Substitutions at the interface between a nanobody and a Chromatiaceae acyltransferase

The starting design is a nanobody of 115 residues that lays its three binding loops (CDRs) and part of its framework against a largely helical face of an acyltransferase from Chromatiaceae. All structures and binding changes here are computed predictions, unconfirmed by measurement.

Target sequence: MISAHIRPQPLETRTSIRDAGIALATQARRELLIFGPHLEPDLYDQPPLLEAIRRLALERPDLPVRILLNETRNALQQGPRLVELARRLTSRIAIRRSGEDDRTRIDAFLVVDTQGYVQRQRADGQRARTAAADAPEARRLRETFMQMWARSDNDSEIERLYL

Starting binder, numbered sequentially: QVQLVESGGGLVQAGGSLRLSCAASGFTVSNYFMAWYRQAPGKEREWVAAIYNDGGITKYADSVKGRFTISRDNAKNTVYLQMNSLKPEDTAVYYCYVFPEGQYWGQGTQVTVSA

A model of the two together, with the target as the first chain:
Amino acid sequence: MISAHIRPQPLETRTSIRDAGIALATQARRELLIFGPHLEPDLYDQPPLLEAIRRLALERPDLPVRILLNETRNALQQGPRLVELARRLTSRIAIRRSGEDDRTRIDAFLVVDTQGYVQRQRADGQRARTAAADAPEARRLRETFMQMWARSDNDSEIERLYL
Amino acid sequence: QVQLVESGGGLVQAGGSLRLSCAASGFTVSNYFMAWYRQAPGKEREWVAAIYNDGGITKYADSVKGRFTISRDNAKNTVYLQMNSLKPEDTAVYYCYVFPEGQYWGQGTQVTVSA
């Protein structure tokens, strides 16, 4: 594919962040991990992203889509179709609230296949970095995500919204 | 090197049709998610249509569903946007988009729909 320069590309707008996340999710083959302050509708309530998530979830058996949010209270309002899809595919898509110690984080990131990512140092900002294939950094982000995921434990707030 | 060149824009009366083309080089269009976006004056760039790398599945924004069709011609390495039943609200610069190793945009092509 690319012989040359696997360097993170800077992004300067939320619309570029949104679009990069959609593209990476659409091209994902194994897993998609999303960490952020809440289910940010301007980034993630997007038809092509929902289709990418659905495709990945149907193609992979071992929870390929994990979404970790510092706040989940408004998730149904922010992304009703994504929440509904997760409810229908509970073995494939999980949405959890981050653990108490992790909720002070102000960053956000999306990681696919331990290869590509969109990373924001400030979730409320417009700046980010993206790469399609940067395995060392993607692995670091994935490890951070999985540690937070393990600390999030069995938060069932999303299940209560369904019941 | 990745390059996208849009063409086919112009002035058209409401109810008319246009076909936009996005000629790609530096990658194979069938291997990637590709999309059309548009930007009207004073507005943020918005997604319009996408064609997926796997299976060629297509998706559309609600505002264009039923009127616009995205397609590709792999032999010409080109993605198209067929725009029918055009409305003044469709007036915008239309951009082609791909993300091979990073995010790339074409230069844009102007579509102007007069009442």

Binder Tyr37, Tyr97 and Trp105 gather around target Asp19, while binder Phe99 rests on Ala20, Ala23, Leu24, Thr130 and Ala132. CDR1 meets target Ile22, Ala23 and Thr26, and CDR2 reaches target Glu51 and Arg55.

With tyrosine in place of binder Phe33 and arginine in place of Asn53, the predicted advantage over the start goes strongly to the variant. In CDR1, Tyr33 keeps target Ile22 and Thr26 and exchanges Ala23 for Pro48. In CDR2, Arg53 replaces a marginal contact and sits near the similarly charged target Arg29. Neither substitution can be credited alone, and both are carried forward.

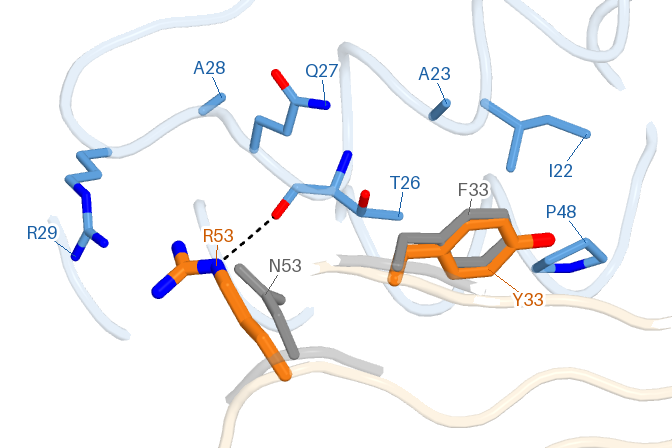
Tyr33 and Arg53 near target Ile22, Thr26, Arg29 and Pro48, with old side chains gray, new ones orange and target residues blue. Only one of the repeated predictions is pictured each time, with dashes for its possible hydrogen bonds; the text goes by what most predictions agree on, which may be fewer bonds.

Predicted affinity goes up with threonine in place of Ile57. The CDR2 isoleucine only grazes target Glu51 and Arg55, whereas threonine lies against the former and hydrogen bonds to the latter. A hydroxyl probably suits this charged patch, and it is kept.

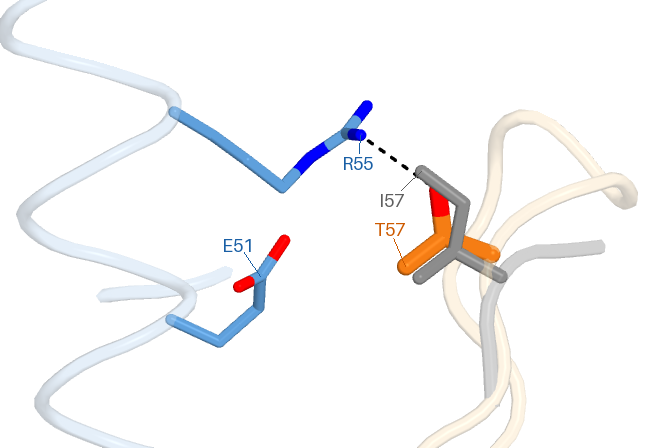
Threonine in place of Ile57, beside target Glu51 and Arg55.

Alanine in place of Gly102 is likely a large setback. Either CDR3 residue merely brushes target Gln9, but binder Glu101 and Gln103 lose hydrogen bonds to the backbone of target Ala132 and Ser16. The loop may need a conformation that glycine adopts more easily.

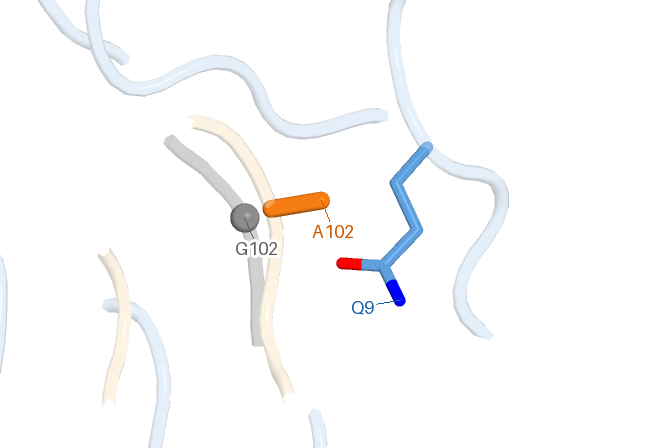
Alanine in place of Gly102, beside target Gln9.

Leucine in place of Tyr52 is expected to lower affinity. The CDR2 tyrosine touches target Thr26 and Glu51 and hydrogen bonds to the Pro48 backbone. Leucine, shorter and without a hydroxyl, retains only Thr26, and binder Tyr33 trades target Ile22 and Pro48 for Gln27.

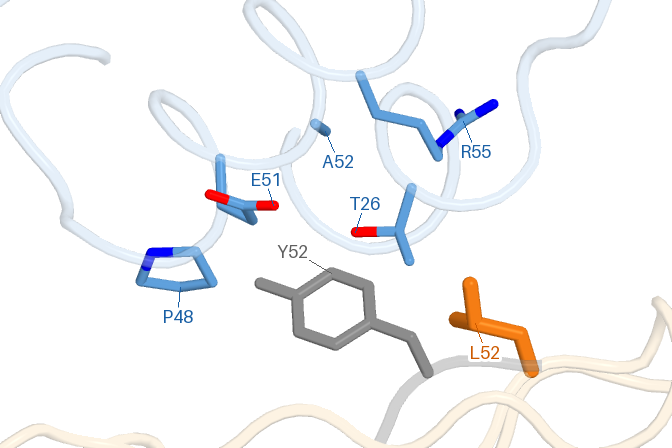
Leucine in place of Tyr52, with target Thr26, Pro48 and Glu51.

Against asparagine in place of Tyr97, the best design so far holds a large predicted advantage. This CDR3 tyrosine covers target Asp19 and Ala23 and hydrogen bonds to the Asp19 backbone. The variant cannot be placed reliably, perhaps because asparagine is too small to fill the ring's space.

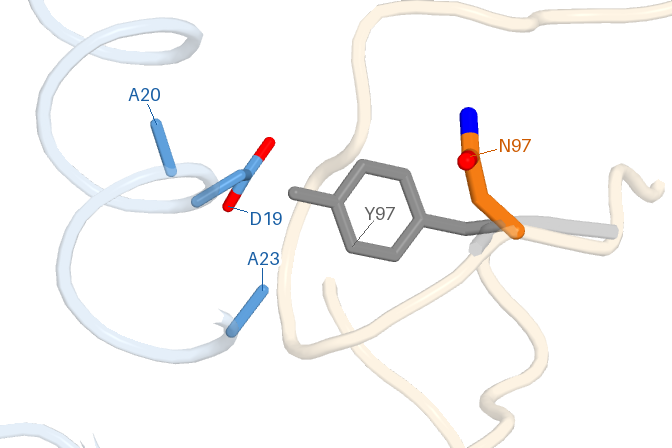
Asparagine in place of Tyr97, overlaid on the earlier pose near target Asp19 and Ala23.

Predicted affinity falls sharply with serine in place of Thr57 and proline in place of Tyr97. No dependable binding arrangement emerges. Proline removes the ring from target Asp19 and may distort the backbone, while serine may offer target Glu51 less surface, but these effects cannot be separated.

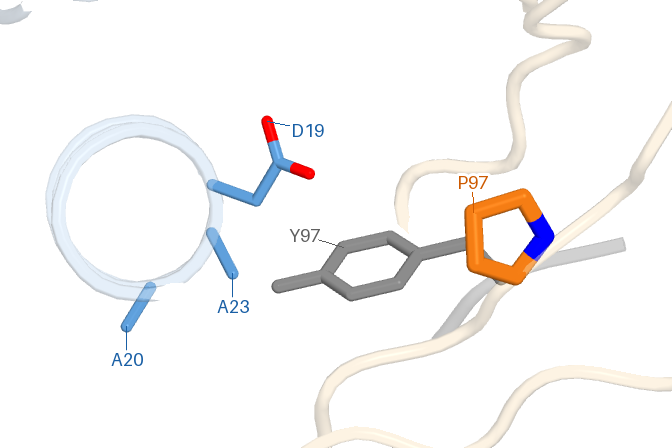
Proline in place of Tyr97, with target Asp19, Ala20 and Ala23.

Isoleucine in place of Tyr33, with phenylalanine in place of Arg53, is likely a major setback. In the best design so far, Tyr33 spans target Ile22, Thr26 and Pro48, and Arg53 hydrogen bonds to the target Gln27 backbone. Losing either could matter, though the variant's position is uncertain.

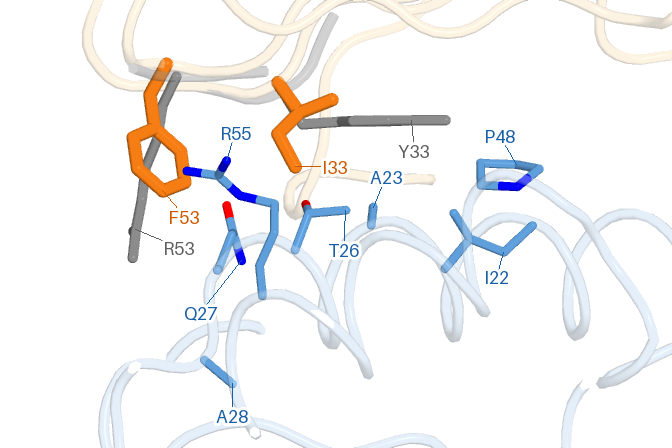
The new Ile33 and Phe53, overlaid on the earlier pose near target Ile22, Thr26, Gln27 and Pro48.

Tryptophan in place of Tyr32 and glycine in place of Pro100 are expected to lower affinity greatly. Neither position makes much contact before or after, yet binder Tyr33 loses target Ile22 and Pro48, and framework Arg45 loses its hydrogen bond to target Arg18. One or both original residues may support the loops' shape.

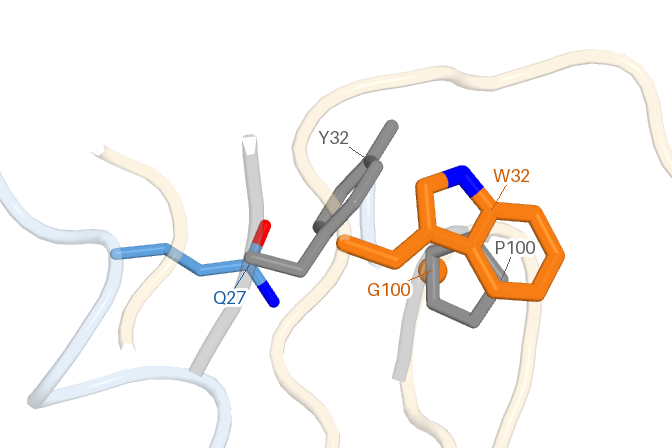
The new Trp32 and Gly100, with target Gln27.

Methionine in place of Tyr33 and glutamate in place of Thr57 leave a wide predicted advantage with the best design so far. The variant has no trustworthy pose. Plausible causes are the loss of the ring against target Thr26 and a new negative charge near target Glu51.

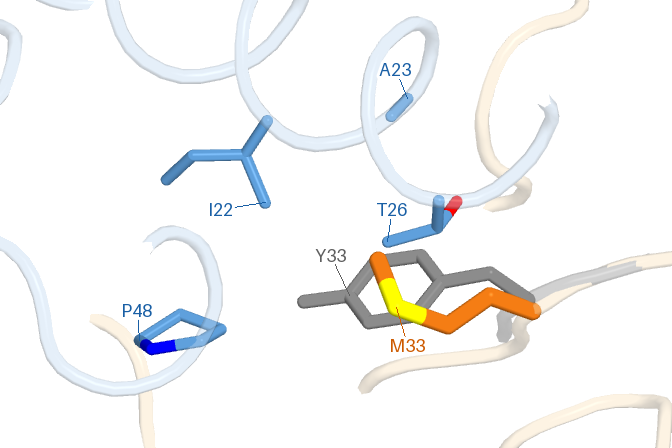
Methionine in place of Tyr33, overlaid on the earlier pose near target Ile22, Thr26 and Pro48.

Predicted affinity rises with leucine in place of both Tyr52 and Glu101. The binder shifts, and Leu52 meets target Thr26 and Gln27. In CDR3, position 101 gives up target Ile6 and a backbone hydrogen bond with Ala132 to lie against Gln9. Binder Asp54 gains a salt bridge to target Arg29, although binder Lys59 approaches the like charge of Arg55. Since Leu52 alone is unfavorable, Leu101 appears to make the difference, possibly through the new pose. Both are carried forward.

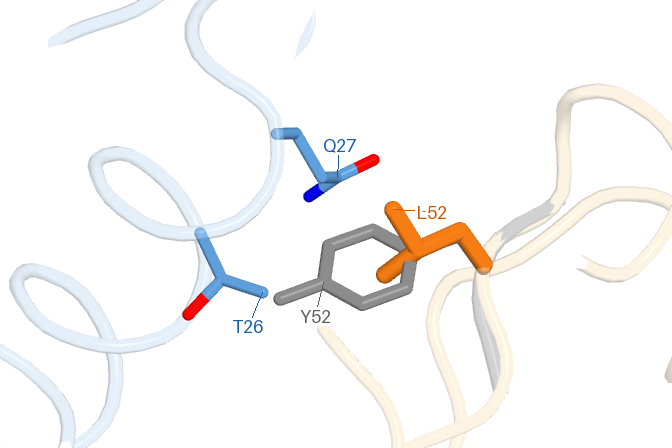
Leucine in place of Tyr52 beside target Thr26 and Gln27, with the old binder overlaid on the new pose.

Histidine in place of Tyr97, with valine in place of Gln103, is likely a severe setback. The variant's placement is unresolved. Tyr97 still leans on target Asp19, whereas Gln103 only skims Pro10, so losing the tyrosine is the more plausible cause.

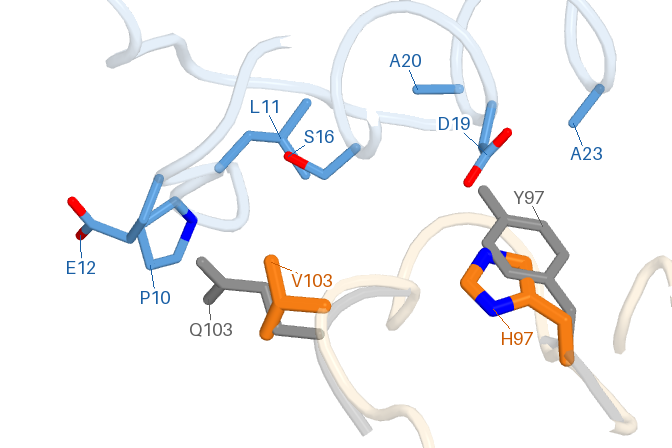
The new His97 and Val103, overlaid on the earlier pose near target Pro10, Ser16 and Asp19.

Phenylalanine in place of both Leu52 and Leu101 is expected to leave affinity about intact. The rings meet the same partners as the leucines, target Thr26 and Gln27 at one site and Gln9 at the other. Changes elsewhere, including loss of the salt bridge to target Arg29, have little apparent net effect. The leucines stay.

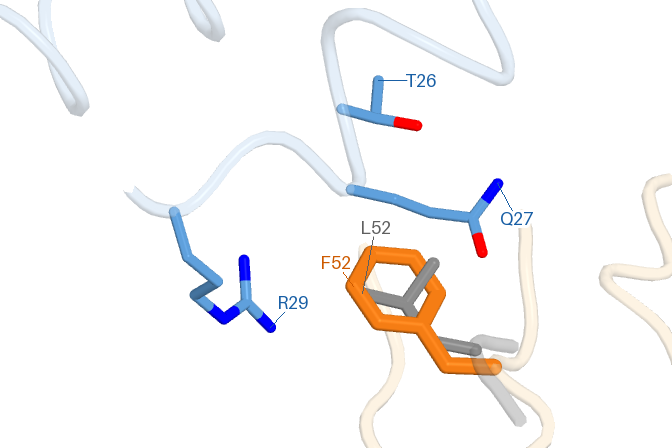
Phenylalanine in place of Leu52, beside target Thr26 and Gln27.

Phenylalanine in place of Asn31 gives a predicted tie with the best design so far. Neither CDR1 side chain touches the target consistently, which probably explains the indifference, and asparagine stays.

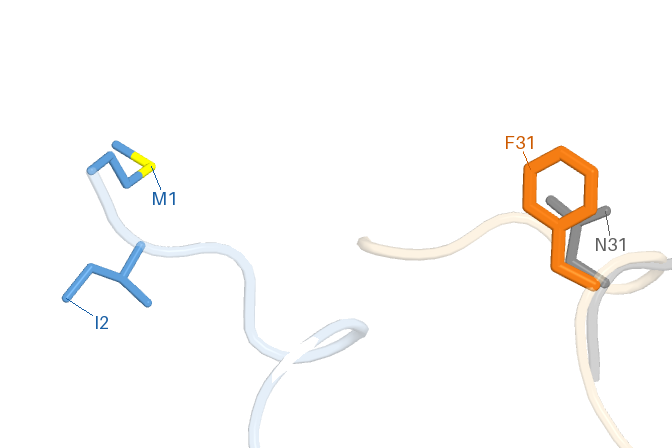
Phenylalanine in place of Asn31, with target Met1 and Ile2.

Predicted affinity drops steeply with isoleucine in place of Leu52 and histidine in place of Tyr97. Isoleucine preserves the contacts with target Thr26 and Gln27, but histidine loses steady contact with Asp19. This suggests that the smaller, more polar ring is a poor replacement for tyrosine.

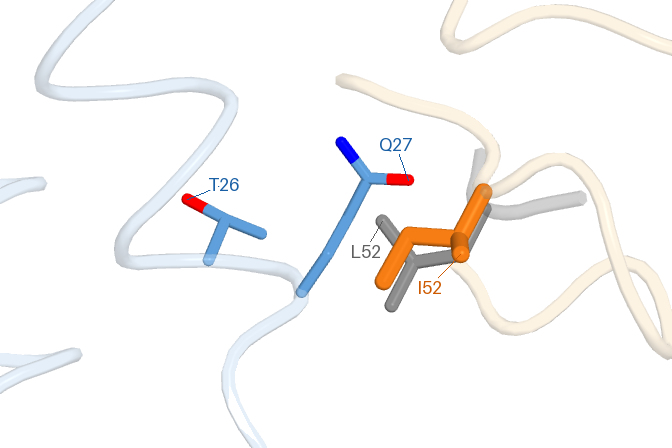
Isoleucine in place of Leu52, beside target Thr26 and Gln27.

Phenylalanine in place of Leu52, with glutamate in place of Tyr97, is likely a large setback. No reliable complex emerges. Phe52 is tolerated alongside Phe101, so suspicion falls on glutamate, which would bring a negative charge toward target Asp19.

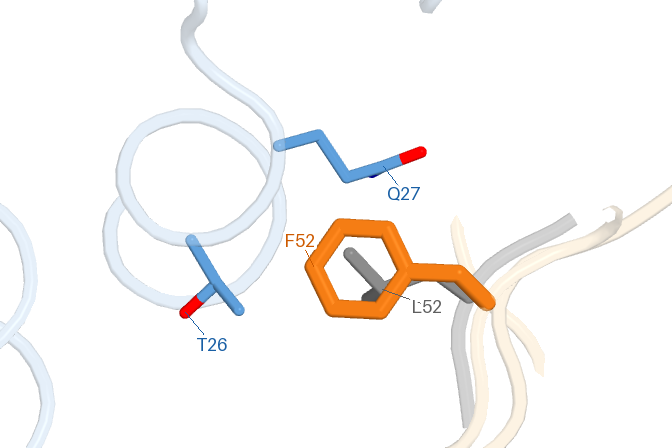
Phenylalanine in place of Leu52, overlaid on the earlier pose near target Thr26 and Gln27.

The best design overall carries Tyr33, Leu52, Arg53, Thr57 and Leu101. It is predicted to bind far better than the start, and its interface is modelled with confidence.

Final sequence: QVQLVESGGGLVQAGGSLRLSCAASGFTVSNYYMAWYRQAPGKEREWVAAILRDGGTTKYADSVKGRFTISRDNAKNTVYLQMNSLKPEDTAVYYCYVFPLGQYWGQGTQVTVSA

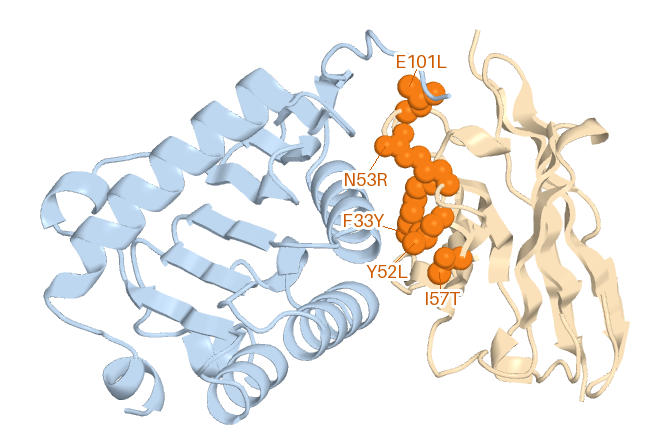
The final complex, with the target pale blue, the binder pale orange and the substituted side chains as orange spheres.

The predictions favor a binder that covers the target helix from Asp19 to Gln27 with aromatic side chains: Tyr37 and Tyr97 at Asp19, Phe99 on the hydrophobic patch around Ala20 and Leu24, and Tyr33 across Ala23, Thr26 and Gln27. Binder positions 52 and 101 accept paired leucines or phenylalanines, and an acidic residue at 54 can meet target Arg29. A small polar residue at 57 helps in the earlier pose, though it is not among the final contacts.

The predictions argue most consistently against replacing binder Tyr97, since every design lacking it fares far worse. They also disfavor alanine in place of Gly102 and, on the evidence of paired substitutions only, nonaromatic residues at 33 and changing Tyr32 and Pro100 together.